Editing a minibinder against a Flavobacterium DUF3137 protein

The binder covers a broad, mixed surface on its target, a DUF3137 domain-containing protein from Flavobacterium. Strands present aromatic and small polar side chains along with two acidic ones, a helix offers a hydrophobic patch edged with positive charge, and loops contribute two tryptophans.

Target sequence: MKNQINIWQEFAKEAGGTFKEGYSWRSDSTEIEYKNWKIIFDNFTVWSGKYSSKTTRVIAPVALSNNFKFEIYREGFIRKIEKIFGAQDVEIGYPEFDKAFTIKSNNEFKIKTLLRNKEIRNLIESQNEINLQISDQKGIWEEKLPENEYELAYFMDGEIRSLDTLKSLLHLFKLLLDQLHQINSNN

The starting binder has 66 residues arranged in four helices: NHEEIVKELVDDLLNGEKRDFIIKFLEYKEKYKDSDDEEDKELVRAMTYLYNKGLRDPKKFDEYLQ

The predicted pose of the binder on its target:
Amino acid sequence: MKNQINIWQEFAKEAGGTFKEGYSWRSDSTEIEYKNWKIIFDNFTVWSGKYSSKTTRVIAPVALSNNFKFEIYREGFIRKIEKIFGAQDVEIGYPEFDKAFTIKSNNEFKIKTLLRNKEIRNLIESQNEINLQISDQKGIWEEKLPENEYELAYFMDGEIRSLDTLKSLLHLFKLLLDQLHQINSNN
Amino acid sequence: NHEEIVKELVDDLLNGEKRDFIIKFLEYKEKYKDSDDEEDKELVRAMTYLYNKGLRDPKKFDEYLQ
């Protein structure tokens, strides 16, 4: 018998969220309400009958009226892809952050405004692995989400077993949602 | 080599069959997932990044694997 502790049950209890037991295509999850947003922590497992892969996800649906999208990951994290696709980066004017992270966005002004928040930068810098984004699709194979619907999302290969890491990601998402709301209201 | 693997996966992601991408992703990941080699770790990160660009909705997984 392996691990008896369900990280999503434990995190829900610790963070004052709701544990959702998985079924069918849906995995176990922790859902946390923050103001008018829902932040969902789960795993996405794909299986071919022979092999499987698991990804940790943190997802918050968010309404934006301005088609703002971005991706942030550590510089050099996916060099092999960058050699093939070529990369167009945004520099946000914080030299140590710009050196450590690759930032892509369709709106340079809004991503700079978002990342002016030092606490957001510190939380991003504290993650060993980070793939953070806002998108208007559930993947490039899928149709776009309805108008003004976006997903704020974090992805990490494998499982997160540290409650401190999950709390850090929760704090990051709360700050991002607050800042995105503020940025969106100023349009 | 690793660059050829990434190019193959990119071609399948953008131009190929979704099923082929998923199966190849899982096979290559299984081969490299436990390696201590930093180049292998980077390959796994790159493959996982490509996977997350293709499919994020678990409801669709079985459909694409057909």

Every structure and binding effect described here is computed, so however reasonable it looks, it remains unmeasured. Each mutant is made from the best design so far, called the parent sequence, and is compared with it. Residues belong to the binder unless marked as the target's.

1. F25Y and D62H together give a better predicted binder. In helix 2, F25 rests against target S53, and tyrosine keeps that contact while adding a hydrogen bond. In helix 4, D62 has no lasting partner, whereas H62 lies against target W25. A hydroxyl suits a serine neighbour and a ring suits a tryptophan, so either edit could be responsible. Both are carried forward.

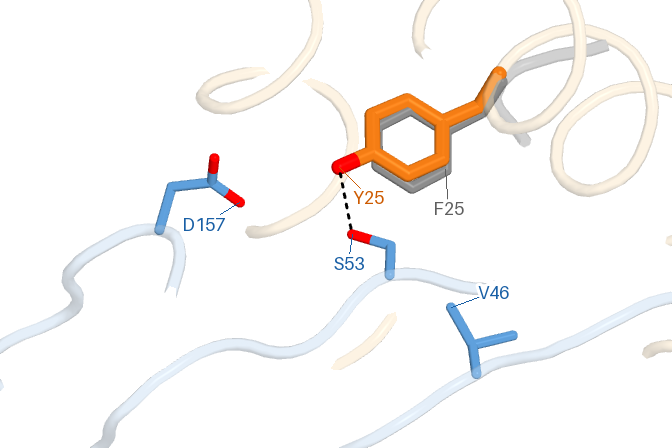
F25Y beside target V46, S53 and D157, with the old side chain in gray, the new one in orange and target residues in blue. In every panel, a dashed line is a polar contact in that particular model; the description keeps to bonds found in a majority of the models.

2. With E30V and L50A, the mutant is less likely to bind, by the model. Position 30 touches target Y51 as either residue. In helix 3, however, L50 fits against target I81 and F85, while alanine only grazes I81. The shorter side chain probably leaves this hydrophobic patch underfilled. The parent sequence stays as it is.

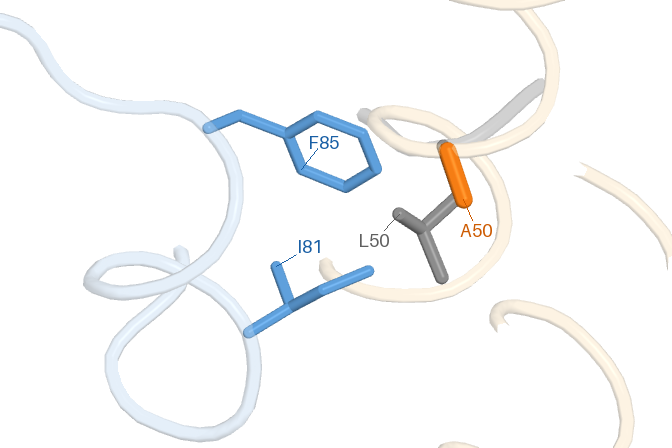
L50A beside target I81 and F85.

3. L13M with L26A makes a poorer predicted binder, and neither edit is kept. M13 preserves the leucine's contacts with target F85, I140 and W141. L26 in helix 2 spans target V46, W47, S48, Y51, S52 and S53, but alanine scarcely reaches V46 and S48. Neighbouring Y25 also loses its hold on target S53. Lost packing at position 26 is the likelier cause.

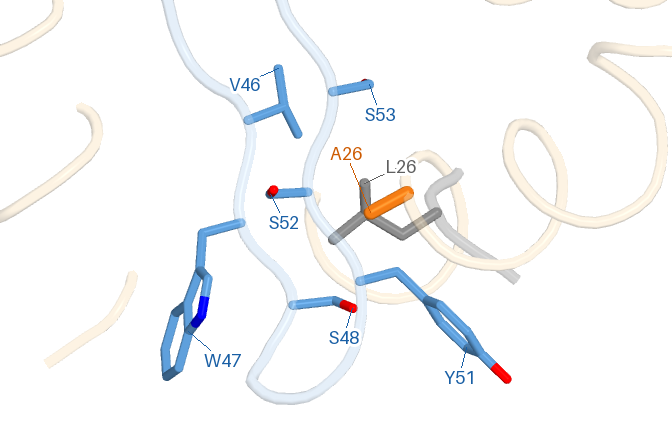
L26A among target V46, W47, S48, Y51, S52 and S53.

4. The mutant carrying F21L and K29L is far less likely to bind, by the model, and is set aside. L21 still meets target W141, as the phenylalanine does. K29 hydrogen-bonds to target S53 and forms a salt bridge with target D157; leucine can do neither and leans on target Y51 instead. This suggests that a greasy contact is a poor substitute for those polar links, though the smaller side chain at 21 may also cost something.

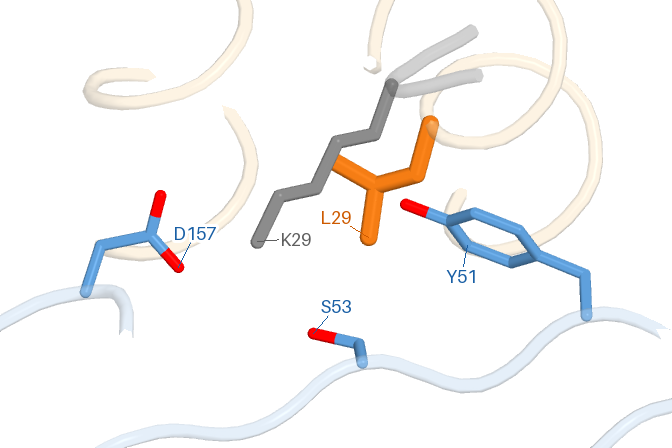
K29L with target Y51, S53 and D157.

5. L13E, D57A and F61R yield a much poorer predicted binder, so the parent sequence stands. L13 in helix 1 nestles against target F85, I140 and W141, with a backbone hydrogen bond to W141; glutamate only brushes the tryptophan. F61 in helix 4 covers target W25, F44, V46 and W47, whereas arginine finds no stable partner. A57 gives up only faint contacts. The binder shifts on the target, plausibly because two hydrophobic anchors have become charged.

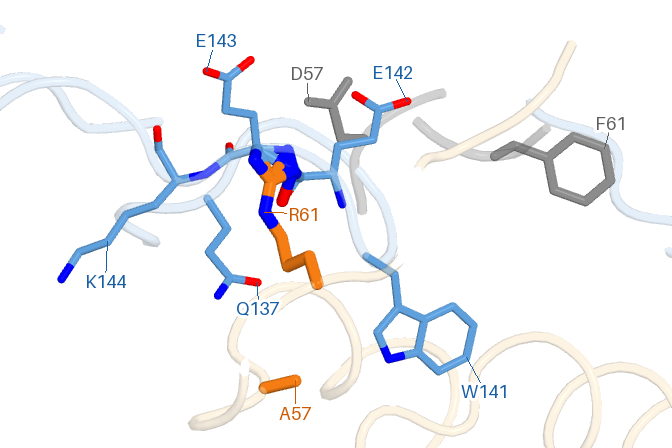
F61R and D57A near target Q137, W141, E142, E143 and K144, with the old binder superimposed on the new pose.

6. Combining V6W, K29L and T48K leaves the mutant much less likely to bind, by the model. V6 in helix 1 sits against target I81, but the bulky tryptophan merely skims target K80. L29 touches target S53 without the lysine's hydrogen bond or salt bridge. K48 makes its own salt bridge with target D157, yet this does not rescue the combination. None of the edits is retained.

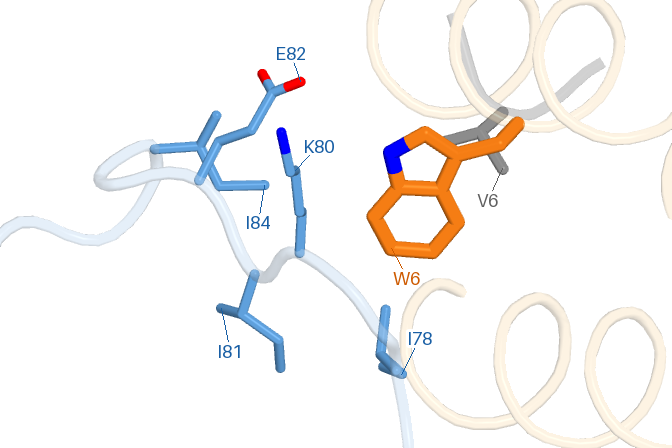
V6W near target I78, K80, I81, E82 and I84.

7. After K29Y, G54A and R56S, the mutant is about as likely to bind as the parent sequence, by the model. Unlike leucine, Y29 keeps a polar link to target D157, now a hydrogen bond. A54, at the end of helix 3, replaces glycine's glancing contacts with backbone hydrogen bonds to target I140 and W141. In the following loop, S56 trades arginine's hydrogen bonds to target Q133 and S135 for bonds to target E142, which loses its polar links to K60 and Y64. Gains and losses seem to cancel, and the edits are not adopted.

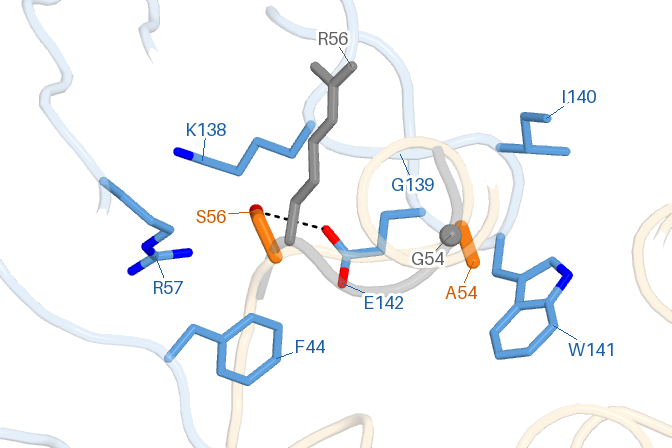
R56S and G54A with target F44, R57 and the loop from K138 to E142.

8. L50V and K53E produce a far poorer predicted binder and are dropped. K53 in helix 3 forms a salt bridge with target E71 and a backbone hydrogen bond with target I140. Glutamate reaches target Q133 but puts a negative charge beside that same E71, while V50 loses the leucine's contacts with target I81 and F85. The binder changes position, and L13 parts from target I140 and W141. Repulsion and lost packing may both contribute.

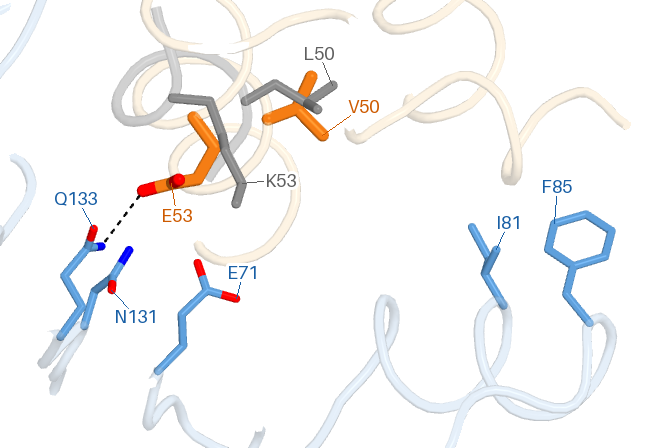
K53E and L50V with target E71, I81, F85, N131 and Q133.

9. The L26M, L43I and F61I mutant is less likely to bind, by the model. M26 keeps target V46, S48 and Y51 but misses W47, S52 and S53. I61 holds target F44 and V46 without reaching the two tryptophans that phenylalanine touches. I43 gains a contact with target F77, apparently too little to offset the thinner coverage elsewhere. The parent sequence is unchanged.

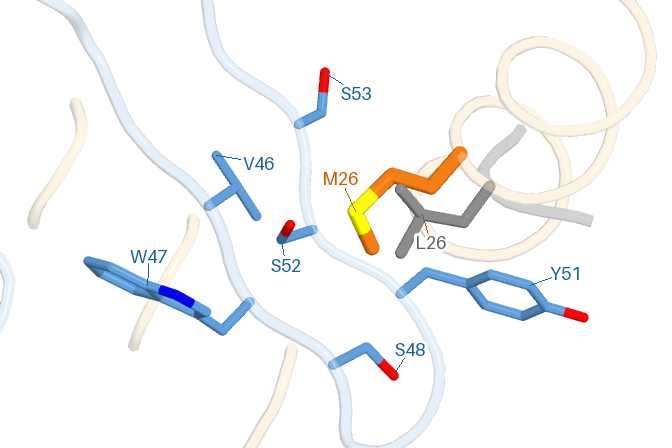
L26M among target V46, W47, S48, Y51, S52 and S53.

10. The L14Q, G54A and R56Q mutant is more likely to bind, by the model. L14 hardly reaches target I140, whereas Q14 lies against target F85. A54 adds a methyl group and settles on target W141. Q56 loses arginine's hydrogen bonds to target Q133 and S135, but keeps the backbone bond to target R57 and the packing on target K138, G139 and F155. Elsewhere, L43 and A46 now meet target K80 and I81, respectively. A snugger fit may explain the gain, though no single edit can be credited. All three join the parent sequence.

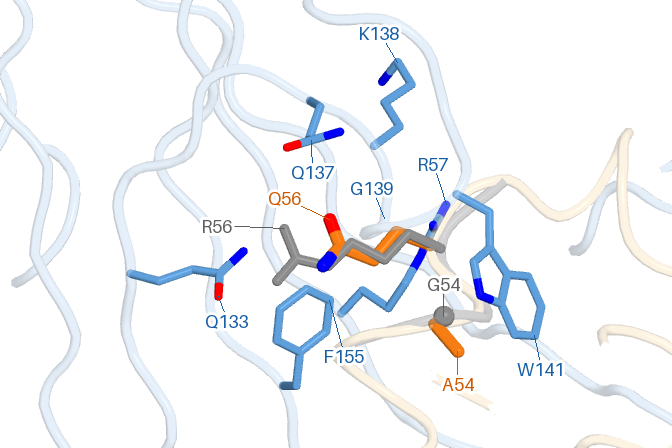
R56Q and G54A with target R57, Q133, K138, G139, W141 and F155.

11. L43E plus N52F gives a much poorer predicted binder, and both are discarded. E43 loses the leucine's contact with target K80, despite their opposite charges. N52 in helix 3 touches only target F155, while phenylalanine also reaches target T55, N131, M156 and D157. Meanwhile L13 and F21 come away from target W141. The ring may win its local contacts at the expense of the wider fit.

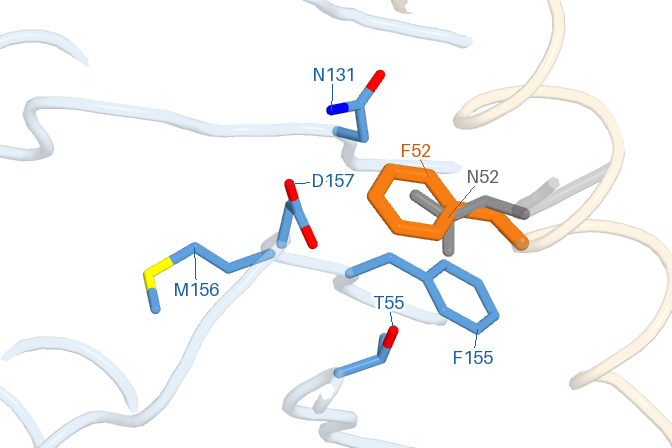
N52F with target T55, N131, F155, M156 and D157.

12. With K18I, A46L and Y49N, binding is far less likely, by the model, and the parent sequence remains. I18 still touches target W141, and L46 adds target I78 to alanine's contact with target I81. Y49 in helix 3 hydrogen-bonds to target E71 and lays its ring against target Y73, I78 and I81; asparagine exchanges all this for a hydrogen bond to target N131. The binder moves. Losing the ring is a likely cause, although crowding by L46 could contribute.

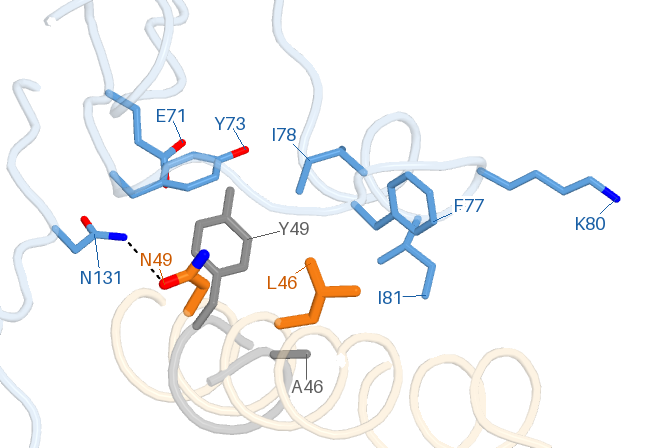
Y49N and A46L with target E71, Y73, I78, I81 and N131.

13. K7V, L50E and Y51F make a poorer predicted binder and are not kept. Position 7 is marginal with either side chain. E50 abandons target I81 and only grazes target K80. Binder F51 retains the tyrosine's packing on target F44 and V46 but loses target T55. As with alanine and valine at position 50, the decline accompanies weaker contact with target I81, which suggests that leucine's length and hydrophobicity both matter.

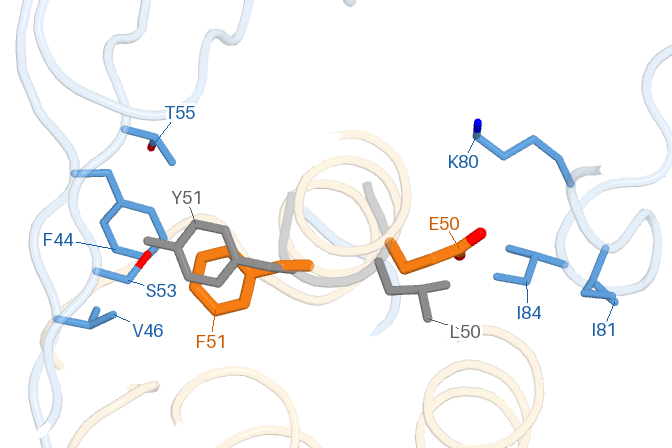
Binder edits Y51F and L50E with target F44, V46, T55, K80 and I81.

14. A mutant with H2Q, K29D and L55I is much less likely to bind, by the model, and goes no further. Q2 touches target K80 just as histidine does. D29 replaces the salt bridge to target D157 with a like charge, and the hydrogen bond to target S53 disappears. In the loop, L55 covers target F44 and V46, whereas isoleucine meets target W141 instead. Charge reversal is the clearest suspect, but its effect is not isolated.

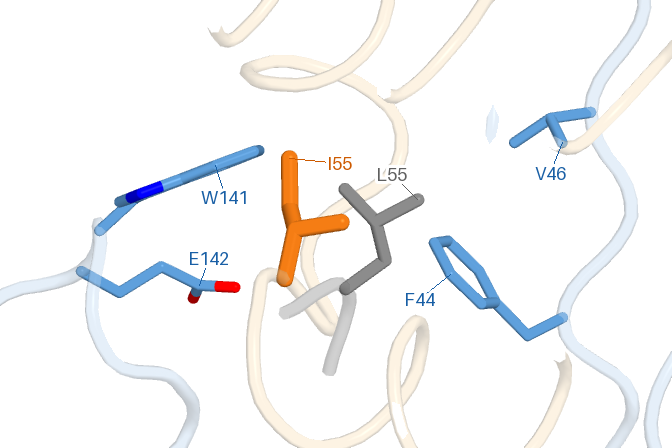
L55I with target F44, V46, W141 and E142.

15. L26K, E27V and K53L result in a far poorer predicted binder, which is rejected. The model cannot place it reliably, so there are no new contacts to interpret. In the parent sequence, L26 covers the target strands around V46 and S53, E27 touches target Y51, and K53 pairs with target E71. Putting a charge at a packing site while removing one from a salt bridge plausibly spoils both regions.

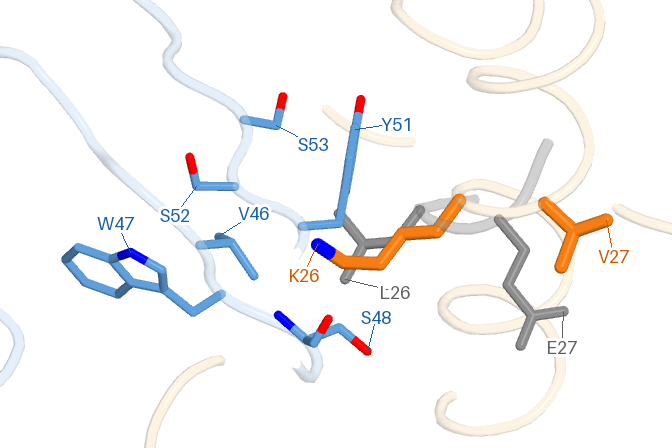
L26K and E27V with target V46, W47, S48, Y51, S52 and S53.

16. Pairing R45V with N52Y makes binding less likely, by the model, and neither edit is carried on. R45 rests on target F77, and valine on target I78. Y52 spreads beyond target F155 to T55, N131 and M156, and hydrogen-bonds to the backbone of target D157. However, E42 and L43 stop packing against target K80, and T48 leaves target D157. Again a large ring at 52 comes with losses elsewhere, hinting that the site has limited room.

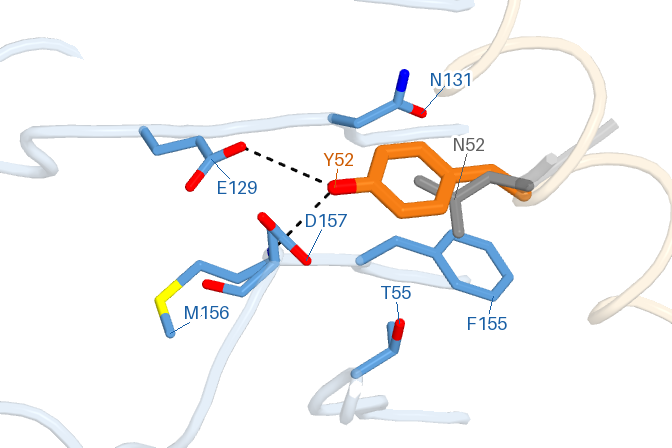
N52Y with target T55, E129, N131, F155, M156 and D157.

17. E42Q and Y51L give a predicted binder roughly on a par with the parent sequence, which is retained. Q42 loses glutamate's salt bridge with target R79 and its contact with target K80. Binder L51 keeps target F44 but not V46 or T55, and L13 loses its backbone bond to target W141. New hydrogen bonds from A54 and Q56 to the target backbone at W141 and K138 may compensate, though the contacts do not fully explain the tolerance.

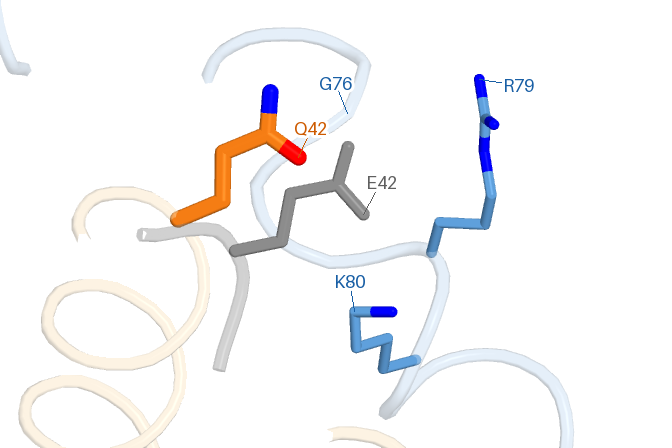
E42Q near target G76, R79 and K80.

18. With G16L, E27K and L43A, the mutant is a poorer predicted binder, and the parent sequence holds. G16, in the loop after helix 1, lightly touches target W141, while leucine makes no lasting contact. K27 meets target Y51 as glutamate does. A43 no longer reaches target K80, and K60 loses its salt bridge with target E142. These modest changes leave the cause uncertain; the loop may also need glycine's flexibility.

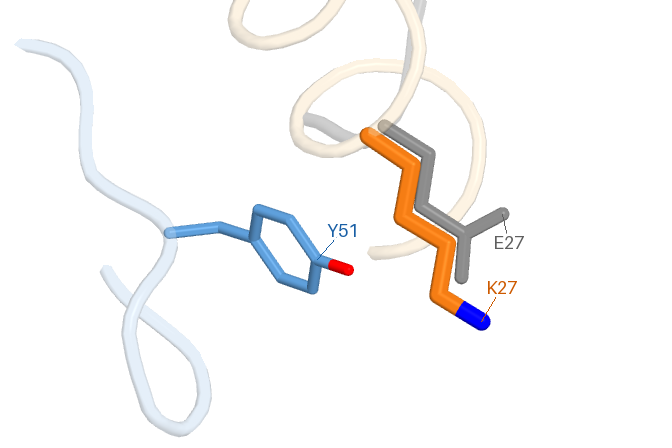
E27K beside target Y51.

The best design overall is mutant 10, which carries L14Q, F25Y, G54A, R56Q and D62H and is a far better predicted binder than the starting design.

Final sequence: NHEEIVKELVDDLQNGEKRDFIIKYLEYKEKYKDSDDEEDKELVRAMTYLYNKALQDPKKFHEYLQ

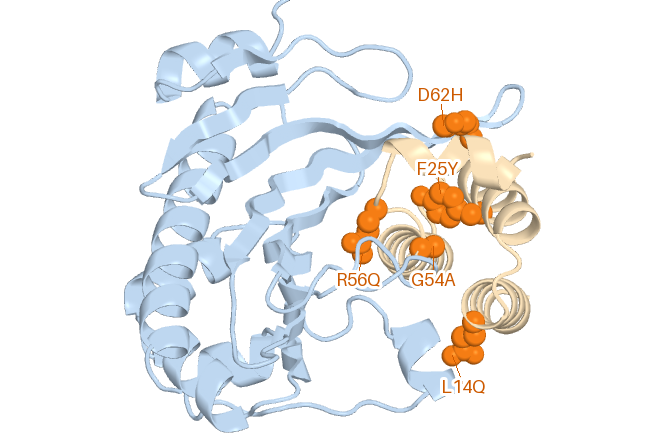
The whole final complex, with the target in pale blue, the binder in pale orange and the side chains that differ from the start as orange spheres.

Against this target, the predictions favor hydrophobic side chains fitted to several patches. Leucine at 26 and 55 and phenylalanine at 61 cover the strands around target V46. Tyrosine at 49 and leucine at 50 hold target I81, while L13, F21 and a small alanine at 54 gather around target W141. Because the edits come in groups, each of these preferences is an inference.

The predictions also favor a partner for each acidic strand residue: lysine at 53 for target E71, and lysine at 29 for target D157, although a hydrogen-bonding tyrosine there appears tolerable. Tyrosine at 25 suits target S53. Position 56 seems more permissive, since its backbone bond to target R57 survives with arginine, serine or glutamine, and the salt bridge from position 42 appears dispensable.

The changes to avoid, by the model, are acids at 29 or 53, charges at the packing positions 13, 26, 50 and 61, shorter side chains at 26, 49 or 50, and bulky rings at 6 or 52. The favored designs add modest contacts while leaving the main packing sites and both lysine salt bridges in place.